# Side-chain replacements in a minibinder against AER142Wp

The target was AER142Wp from Eremothecium.

Target sequence: MSQKALGEFFGPRTVYFVIGKVYQKGHFANRIVEWFVRRELPVVPVSPHGGAMTVASNAERTLQIQPDLRSAIDALAGSDYENVSVVFVTPPAVSLTLLSELRELRLPLRGVWFQPGAWDSKCTQYGETGLGLPANRVITDCVLVNGDMNYQRSQVKL

Starting binder sequence: PSSYREEVLQSLEQQLERVMRSEDEEGREEKMKIVEEQLDFFENNAKDWWYDDDDDKEYKKER

A model of the two together, with the target as the first chain:
């Protein structure tokens, strides 16, 4: 019971990467970044386009889009965090490549979340076997729909 | 399932099922609308519904 609660995608001192079409307002990836900002969760948008994006919370906020995982990690310099959880809004082949890169970078991962269409069995198997994540930290769902249920459950400390 | 389309549709059905089982009545209608938006978007943009072809090319070029 207590180990299940601690094994979820959300957790204490965790930063969140959202990888995908984050720069396009209205796209699900952009709305997912907004979802994190509205909940005051630390989020880093990632896309090879780079640039900036805006989200609405209490006021309009501008976030810098990191062009790759190394840049996203560098952006965390000086932040008080223990691990990173990653949301994938990318094609399955791209998701798998990024999972391999996360392992090579030895990023301290808490969890991975694949949006619909962002995964295949290779991706989920890599998350569990290649990255060593327990199954309850390899999520296949939509953050906008069921992120709150997952987040609320993770706030139970044991 | 063996096809990309079927996997996406199964994911959408699972999302809806979880929403329907939730005791959180206040947020249920908005969540169901988002599931519907995903279905509508997928049906109309099936090729690259979560990502842009240009982004895919940039990821591959850099990798």
């Amino acid at each position: 019971m207590s180990q299940k609660a601690l094994g979820e995608f959300f957790g204490p001192r965790t930063v969140y990467f959202v990888i995908g079409k984050v720069y396009q307002k209205g796209h699900f990836a952009n709305r997912i970044v907004e979802w994190f900002v509205r909940r005051e969760l630390p989020v880093v948008p990632v896309s090879p386009h780079g640039g900036a994006m805006t989200v609405a919370s209490n006021a309009e906020r501008t976030l810098q889009i990191q062009p790759d995982l190394r840049s996203a990690i560098d952006a965390l310099a000086g932040s008080d965090y223990e691990n990173v959880s990653v949301v994938f809004v990318t094609p399955p082949a791209v998701s798998l490549t990024l999972l391999s890169e996360l392992r090579e970078l030895r990023l301290p991962l808490r969890g991975v979340w694949f949006q619909p269409g962002a995964w295949d069995s290779k991706c989920t198997q890599y998350g569990e076997t290649g990255l060593g994540l327990p199954a309850n930290r390899v999520i296949t769902d939509c953050v906008l729909v069921n992120g709150d249920m997952n987040y609320q459950r993770s706030q139970v400390k044991l | 399932p063996s096809s990309y389309r079927e996997e996406v549709l199964q994911s959408l059905e699972q999302q809806l099922e979880r929403v329907m089982r939730s005791e959180d009545e206040e947020g249920r209608e908005e969540k169901m609308k988002i599931v519907e938006e995903q279905l509508d978007f997928f049906e109309n943009n099936a090729k690259d519904w979560w990502y842009d072809d240009d982004d895919d090319k940039e990821y591959k070029k850099e990798r």

All structures and binding outcomes described here were computational predictions, and none was measured experimentally.

## 1. Q15R and I34V

The Q15R/I34V mutant showed greatly reduced predicted binding relative to the starting design, the initial reference. In the binder, Q15 (helix 1) had rested against target C142 and V145, and I34 (helix 2) against target L144 and V145. The mutant could not be placed reliably on the target, and the effects of the two replacements could not be separated.

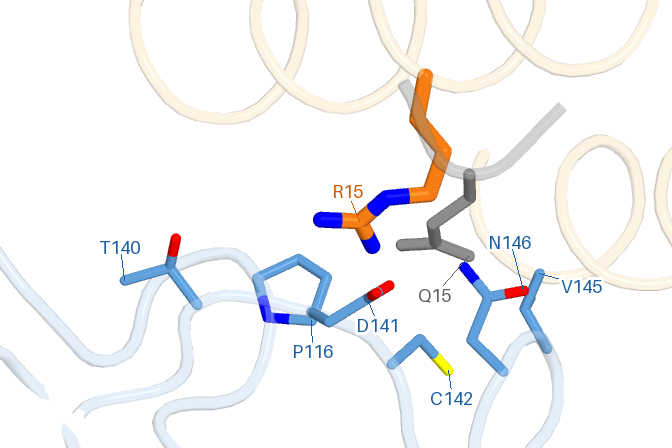
Q15R near target D141, C142 and V145, with the old side chain in gray, the new one in orange and target residues in blue. These views use one predicted model apiece and draw its polar contacts as dashes; the text goes by what most predictions agree on, which may be fewer bonds.

## 2. Q15L and D52T

With Q15L and D52T, the binder ended up binding worse in the prediction. L15 only grazed the target patch around C142 and V145, and loop residue T52 lost the light contact of D52 with target K21 and Y23. The binder also shifted, separating its V35 from target V145 and its F41 from target F28. New contacts elsewhere apparently did not compensate.

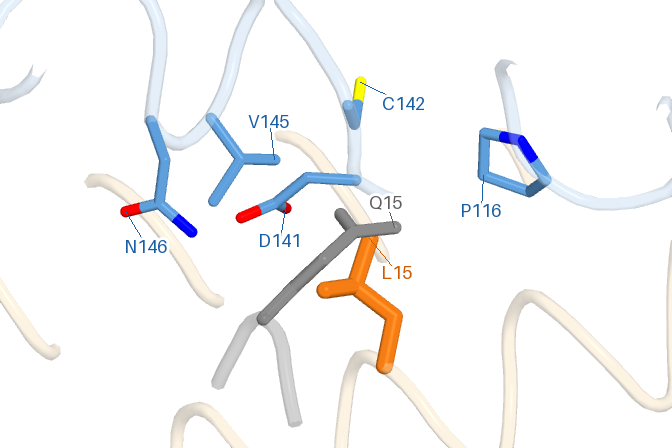
Q15L beside target P116, D141, C142 and V145.

## 3. Q15V

Relative to the reference, Q15V made the design a better predicted binder. Valine kept the contacts with target C142 and V145 and added D141. Nearby, binder R18 settled against target D141 and hydrogen-bonded to the T140 backbone, although binder W50 left target G117. A compact nonpolar side chain may have let helix 1 sit more snugly. This mutant became the reference.

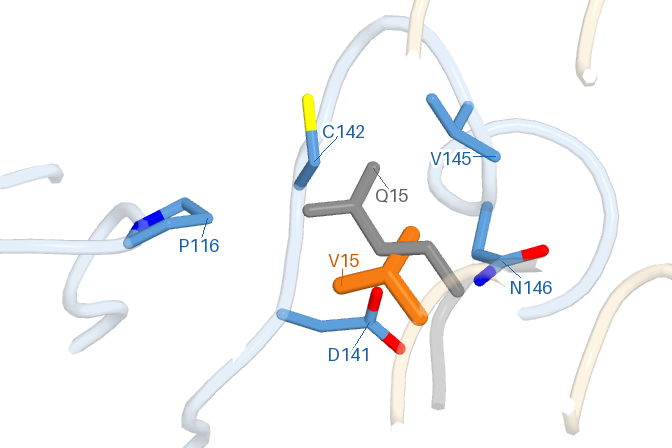
Q15V beside target D141, C142 and V145.

## 4. S11I

Once S11I was made, binding was expected to be far poorer. S11, in helix 1, had lain against target P116. Isoleucine also reached target W119, but binder V15 lost its contact with target C142. The branched, nonpolar side chain may have fitted poorly against this target loop.

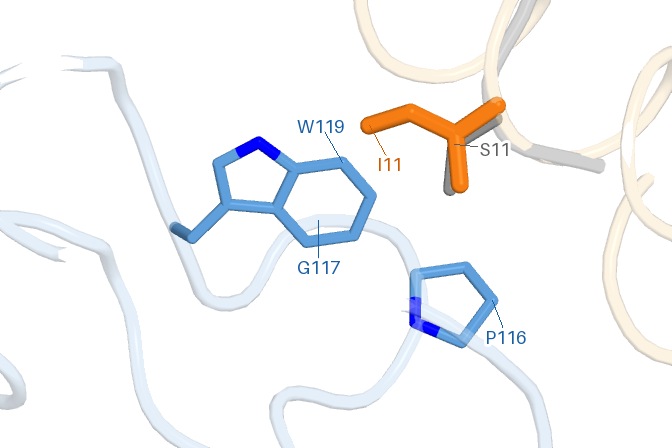
S11I with target P116, G117 and W119.

## 5. S22R

Swapping in S22R gave a much weaker predicted binder. S22 lay in a binder loop and only brushed target M149. No reliable bound arrangement emerged for the mutant, so the contacts left the large loss unexplained.

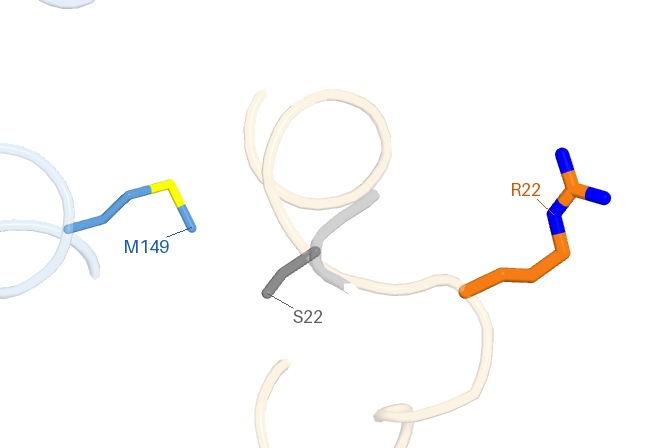
S22R near target M149, with the mutant superimposed on the earlier design's pose.

## 6. W49A

With W49A in place, the binder was predicted to match the reference. The loop tryptophan had made only glancing contact with target K21 and H27, whereas alanine hydrogen-bonded to H27 through its own backbone. The large ring therefore seemed dispensable, but the replacement was not retained.

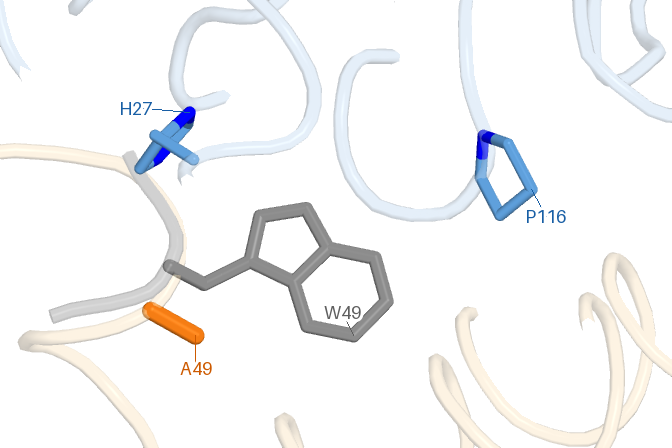
W49A with target H27 and P116.

## 7. S11Q

The S11Q mutant showed improved predicted binding. Glutamine kept the contact with target P116, lay against and hydrogen-bonded to W119, and formed hydrogen bonds to the backbone of G117 and W119. Binder W50 also regained target G117. Glutamine is longer than serine and, unlike isoleucine, can donate and accept hydrogen bonds, which probably suited the exposed backbone of this loop. S11Q joined Q15V in the reference.

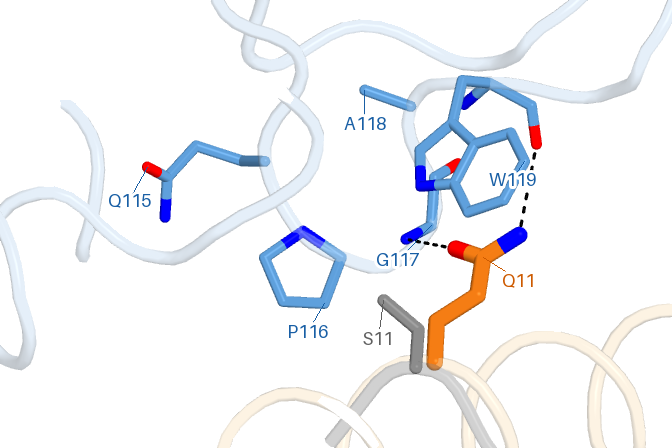
S11Q beside the target segment from Q115 to W119.

## 8. V15L and F41Y

As for V15L with F41Y, the modelled binder ended up binding worse. Where V15 had nestled against target D141, C142 and V145, leucine made only marginal contacts, and binder R18 no longer lay against D141. In helix 2, Y41 kept the contact with target F28 and added H27. The looser fit at position 15 was the likelier cause, although this pair alone could not establish that.

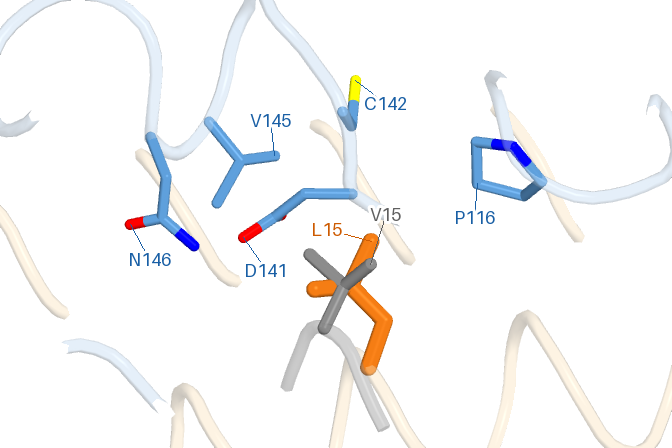
V15L with target D141, C142, V145 and N146.

## 9. E7R

E7R made the design an equivalent predicted binder to the reference. E7, in helix 1, had no persistent target contact, while arginine reached target D120. The complementary charges brought no evident benefit, perhaps because water screened them, and E7 was kept.

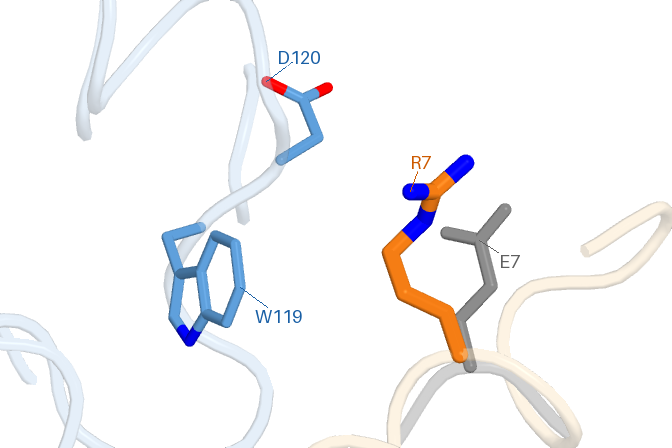
E7R near target W119 and D120.

## 10. F41Y

When F41Y was made alone, binding was expected to be comparable. Either ring rested on target F28, although binder E37 lost its close fit against that residue in the mutant. Tolerance of the added hydroxyl pointed to V15L as the source of the loss in mutant 8. The reference was unchanged.

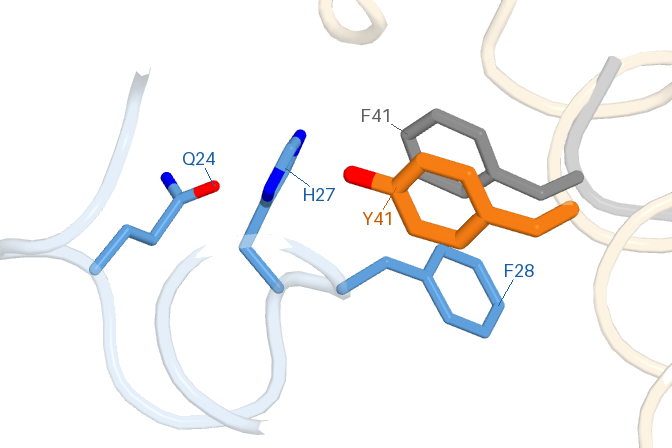
F41Y with target Q24, H27 and F28.

## 11. P1G and Q38H

Introducing P1G and Q38H produced a stronger predicted binder. Neither residue at the binder's N terminus held a target contact. In helix 2, Q38 had touched target F28, and histidine spanned both F28 and P116. Binder F42 gained target P116 and G117, while binder Q11, V35 and W50 lost contact with target P116, V145 and G117, respectively. The flat imidazole plausibly suited the neighbouring aromatic and proline rings, but its effect was not isolated from that of P1G. Both replacements were carried forward.

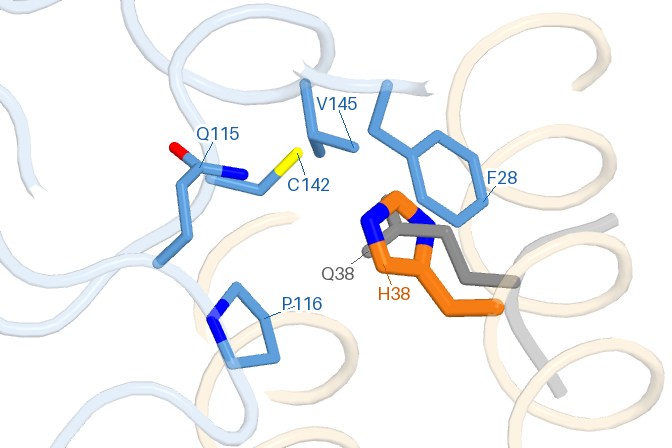
Q38H with target F28, P116 and C142.

## 12. V15L and M32T

Carrying V15L and M32T, the binder was predicted to underperform the new reference. L15 retained target V145 but lost D141, binder R18 loosened against D141, and binder F42 left target P116 and G117. Binder W49 and W50 gained contacts, and position 32 in helix 2 stayed off the interface. M32T could not be excluded as a cause, but every mutant containing L15 had fared worse, suggesting that leucine was too long for this site.

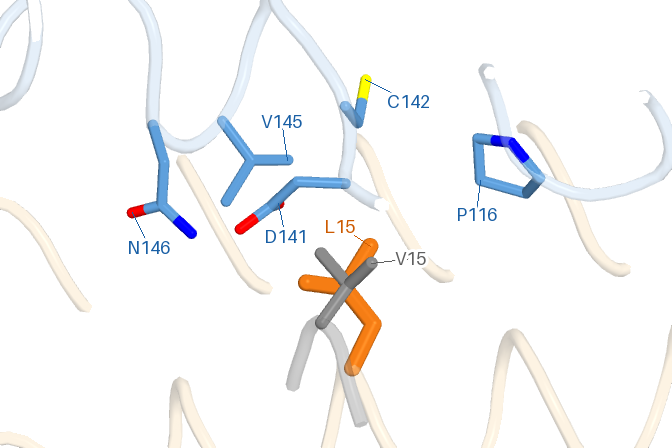
V15L beside target P116, D141 and V145.

## 13. K31W and Y59I

The K31W/Y59I mutant showed sharply reduced computed binding. Position 31 in helix 2 contacted target V145 as either lysine or tryptophan. In helix 3, however, Y59 had covered target P48, V94 and L98, and isoleucine made no lasting contact. Uncovering this hydrophobic patch was a plausible cause, though K31W may have contributed.

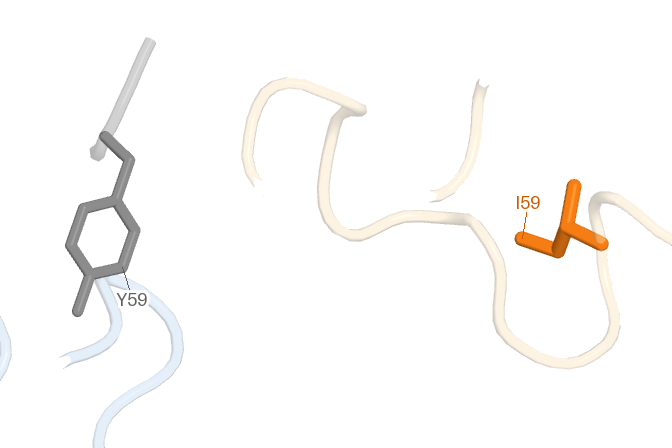
Y59I with the old binder superimposed on the new pose and no target residue near enough to be drawn.

## 14. E7R and E30A

With E7R and E30A, the design ended up binding about as well as before in the prediction. R7 lay against target D120, which E7 had only skimmed, and position 30 in helix 2 had no stable contact before or after. As in mutant 9, reaching D120 appeared to add little. Neither replacement was kept.

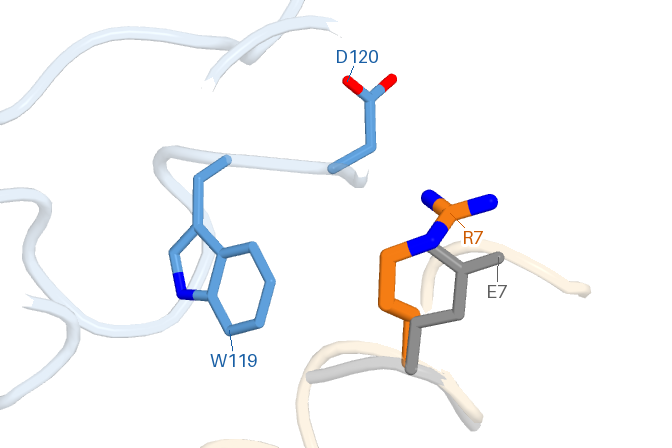
E7R beside target W119 and D120.

## 15. Q11M

Compared with the reference, Q11M made the design a far poorer predicted binder. Methionine spread across target P116, W119, T140 and D141 but gave up the hydrogen bonds to G117 and W119, and binder F42 lost target G117. Together with S11I, this suggested that nonpolar contact could not substitute for polar pairing here.

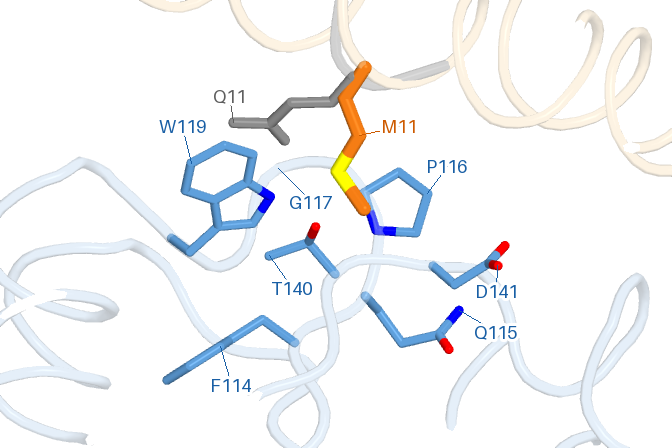
Q11M with target P116, W119, T140 and D141.

## 16. Q11E

After Q11E, binding was expected to be much poorer. Glutamate kept hydrogen bonds to target W119 and the G117 backbone but lost the bond to the W119 backbone. Binder V15 lost target D141 and binder F42 lost target P116 and G117, although binder V35 regained target V145. Despite its similar shape, a carboxylate lacks the amide's donor hydrogens, and its charge was probably costly near backbone carbonyls.

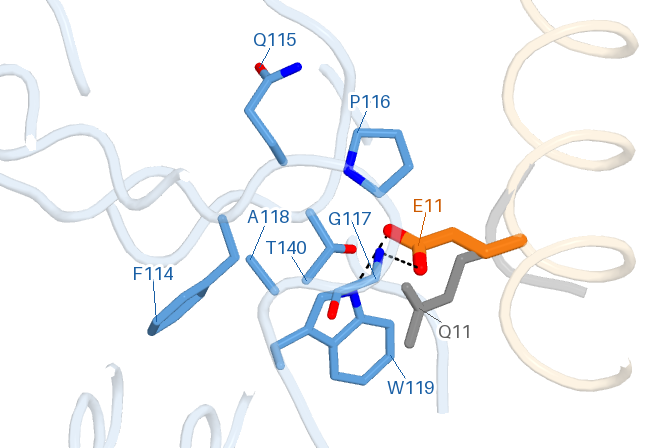
Q11E with target P116, G117, A118 and W119.

## 17. L12F

With L12F in place, the modelled binder underperformed the reference. Both side chains at this helix 1 position touched target P116, but the binder moved, and its F42 lost target P116 and G117. The bulkier ring may have forced this shift, which gains at binder Q11, V35 and W49 apparently did not offset. L12 was retained.

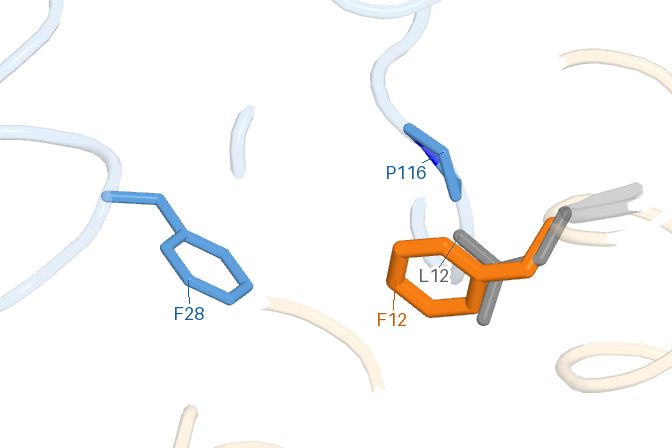
L12F near target F28 and P116.

## Final design and target preferences

The best design was mutant 11, which carried P1G, S11Q, Q15V and Q38H. It was predicted to bind far better than the starting design, with a confidently modelled interface.

Final binder sequence: GSSYREEVLQQLEQVLERVMRSEDEEGREEKMKIVEEHLDFFENNAKDWWYDDDDDKEYKKER

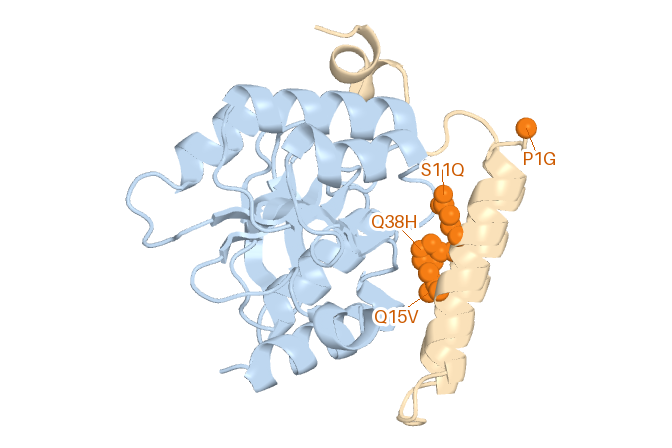
The final complex, with the target in pale blue, the binder in pale orange and side chains that differ from the start as orange spheres.

In binder helix 1, the predictions favored a neutral amide at position 11, hydrogen-bonded to target G117 and W119, and a compact valine at position 15 against target D141 and V145. Around these, binder Y4 and L12 met target G117 and P116, respectively, and binder R18 formed a salt bridge with target D141.

Elsewhere, the favored design relied largely on rings: binder H38, F41 and F42 across target F28 and P116, binder W50 on target T90 and P91, and binder Y59 on target P48, V94 and L98. Binder I34 added aliphatic contact with target L144 and V145. These individual contributions were not isolated, while E7R, F41Y and W49A were each tolerated without gain.

The predictions disfavored nonpolar or acidic residues at binder position 11, phenylalanine at 12 and arginine at 22. On evidence from paired replacements, they also argued against leucine or arginine at 15 and against removing the aromatic ring at 59.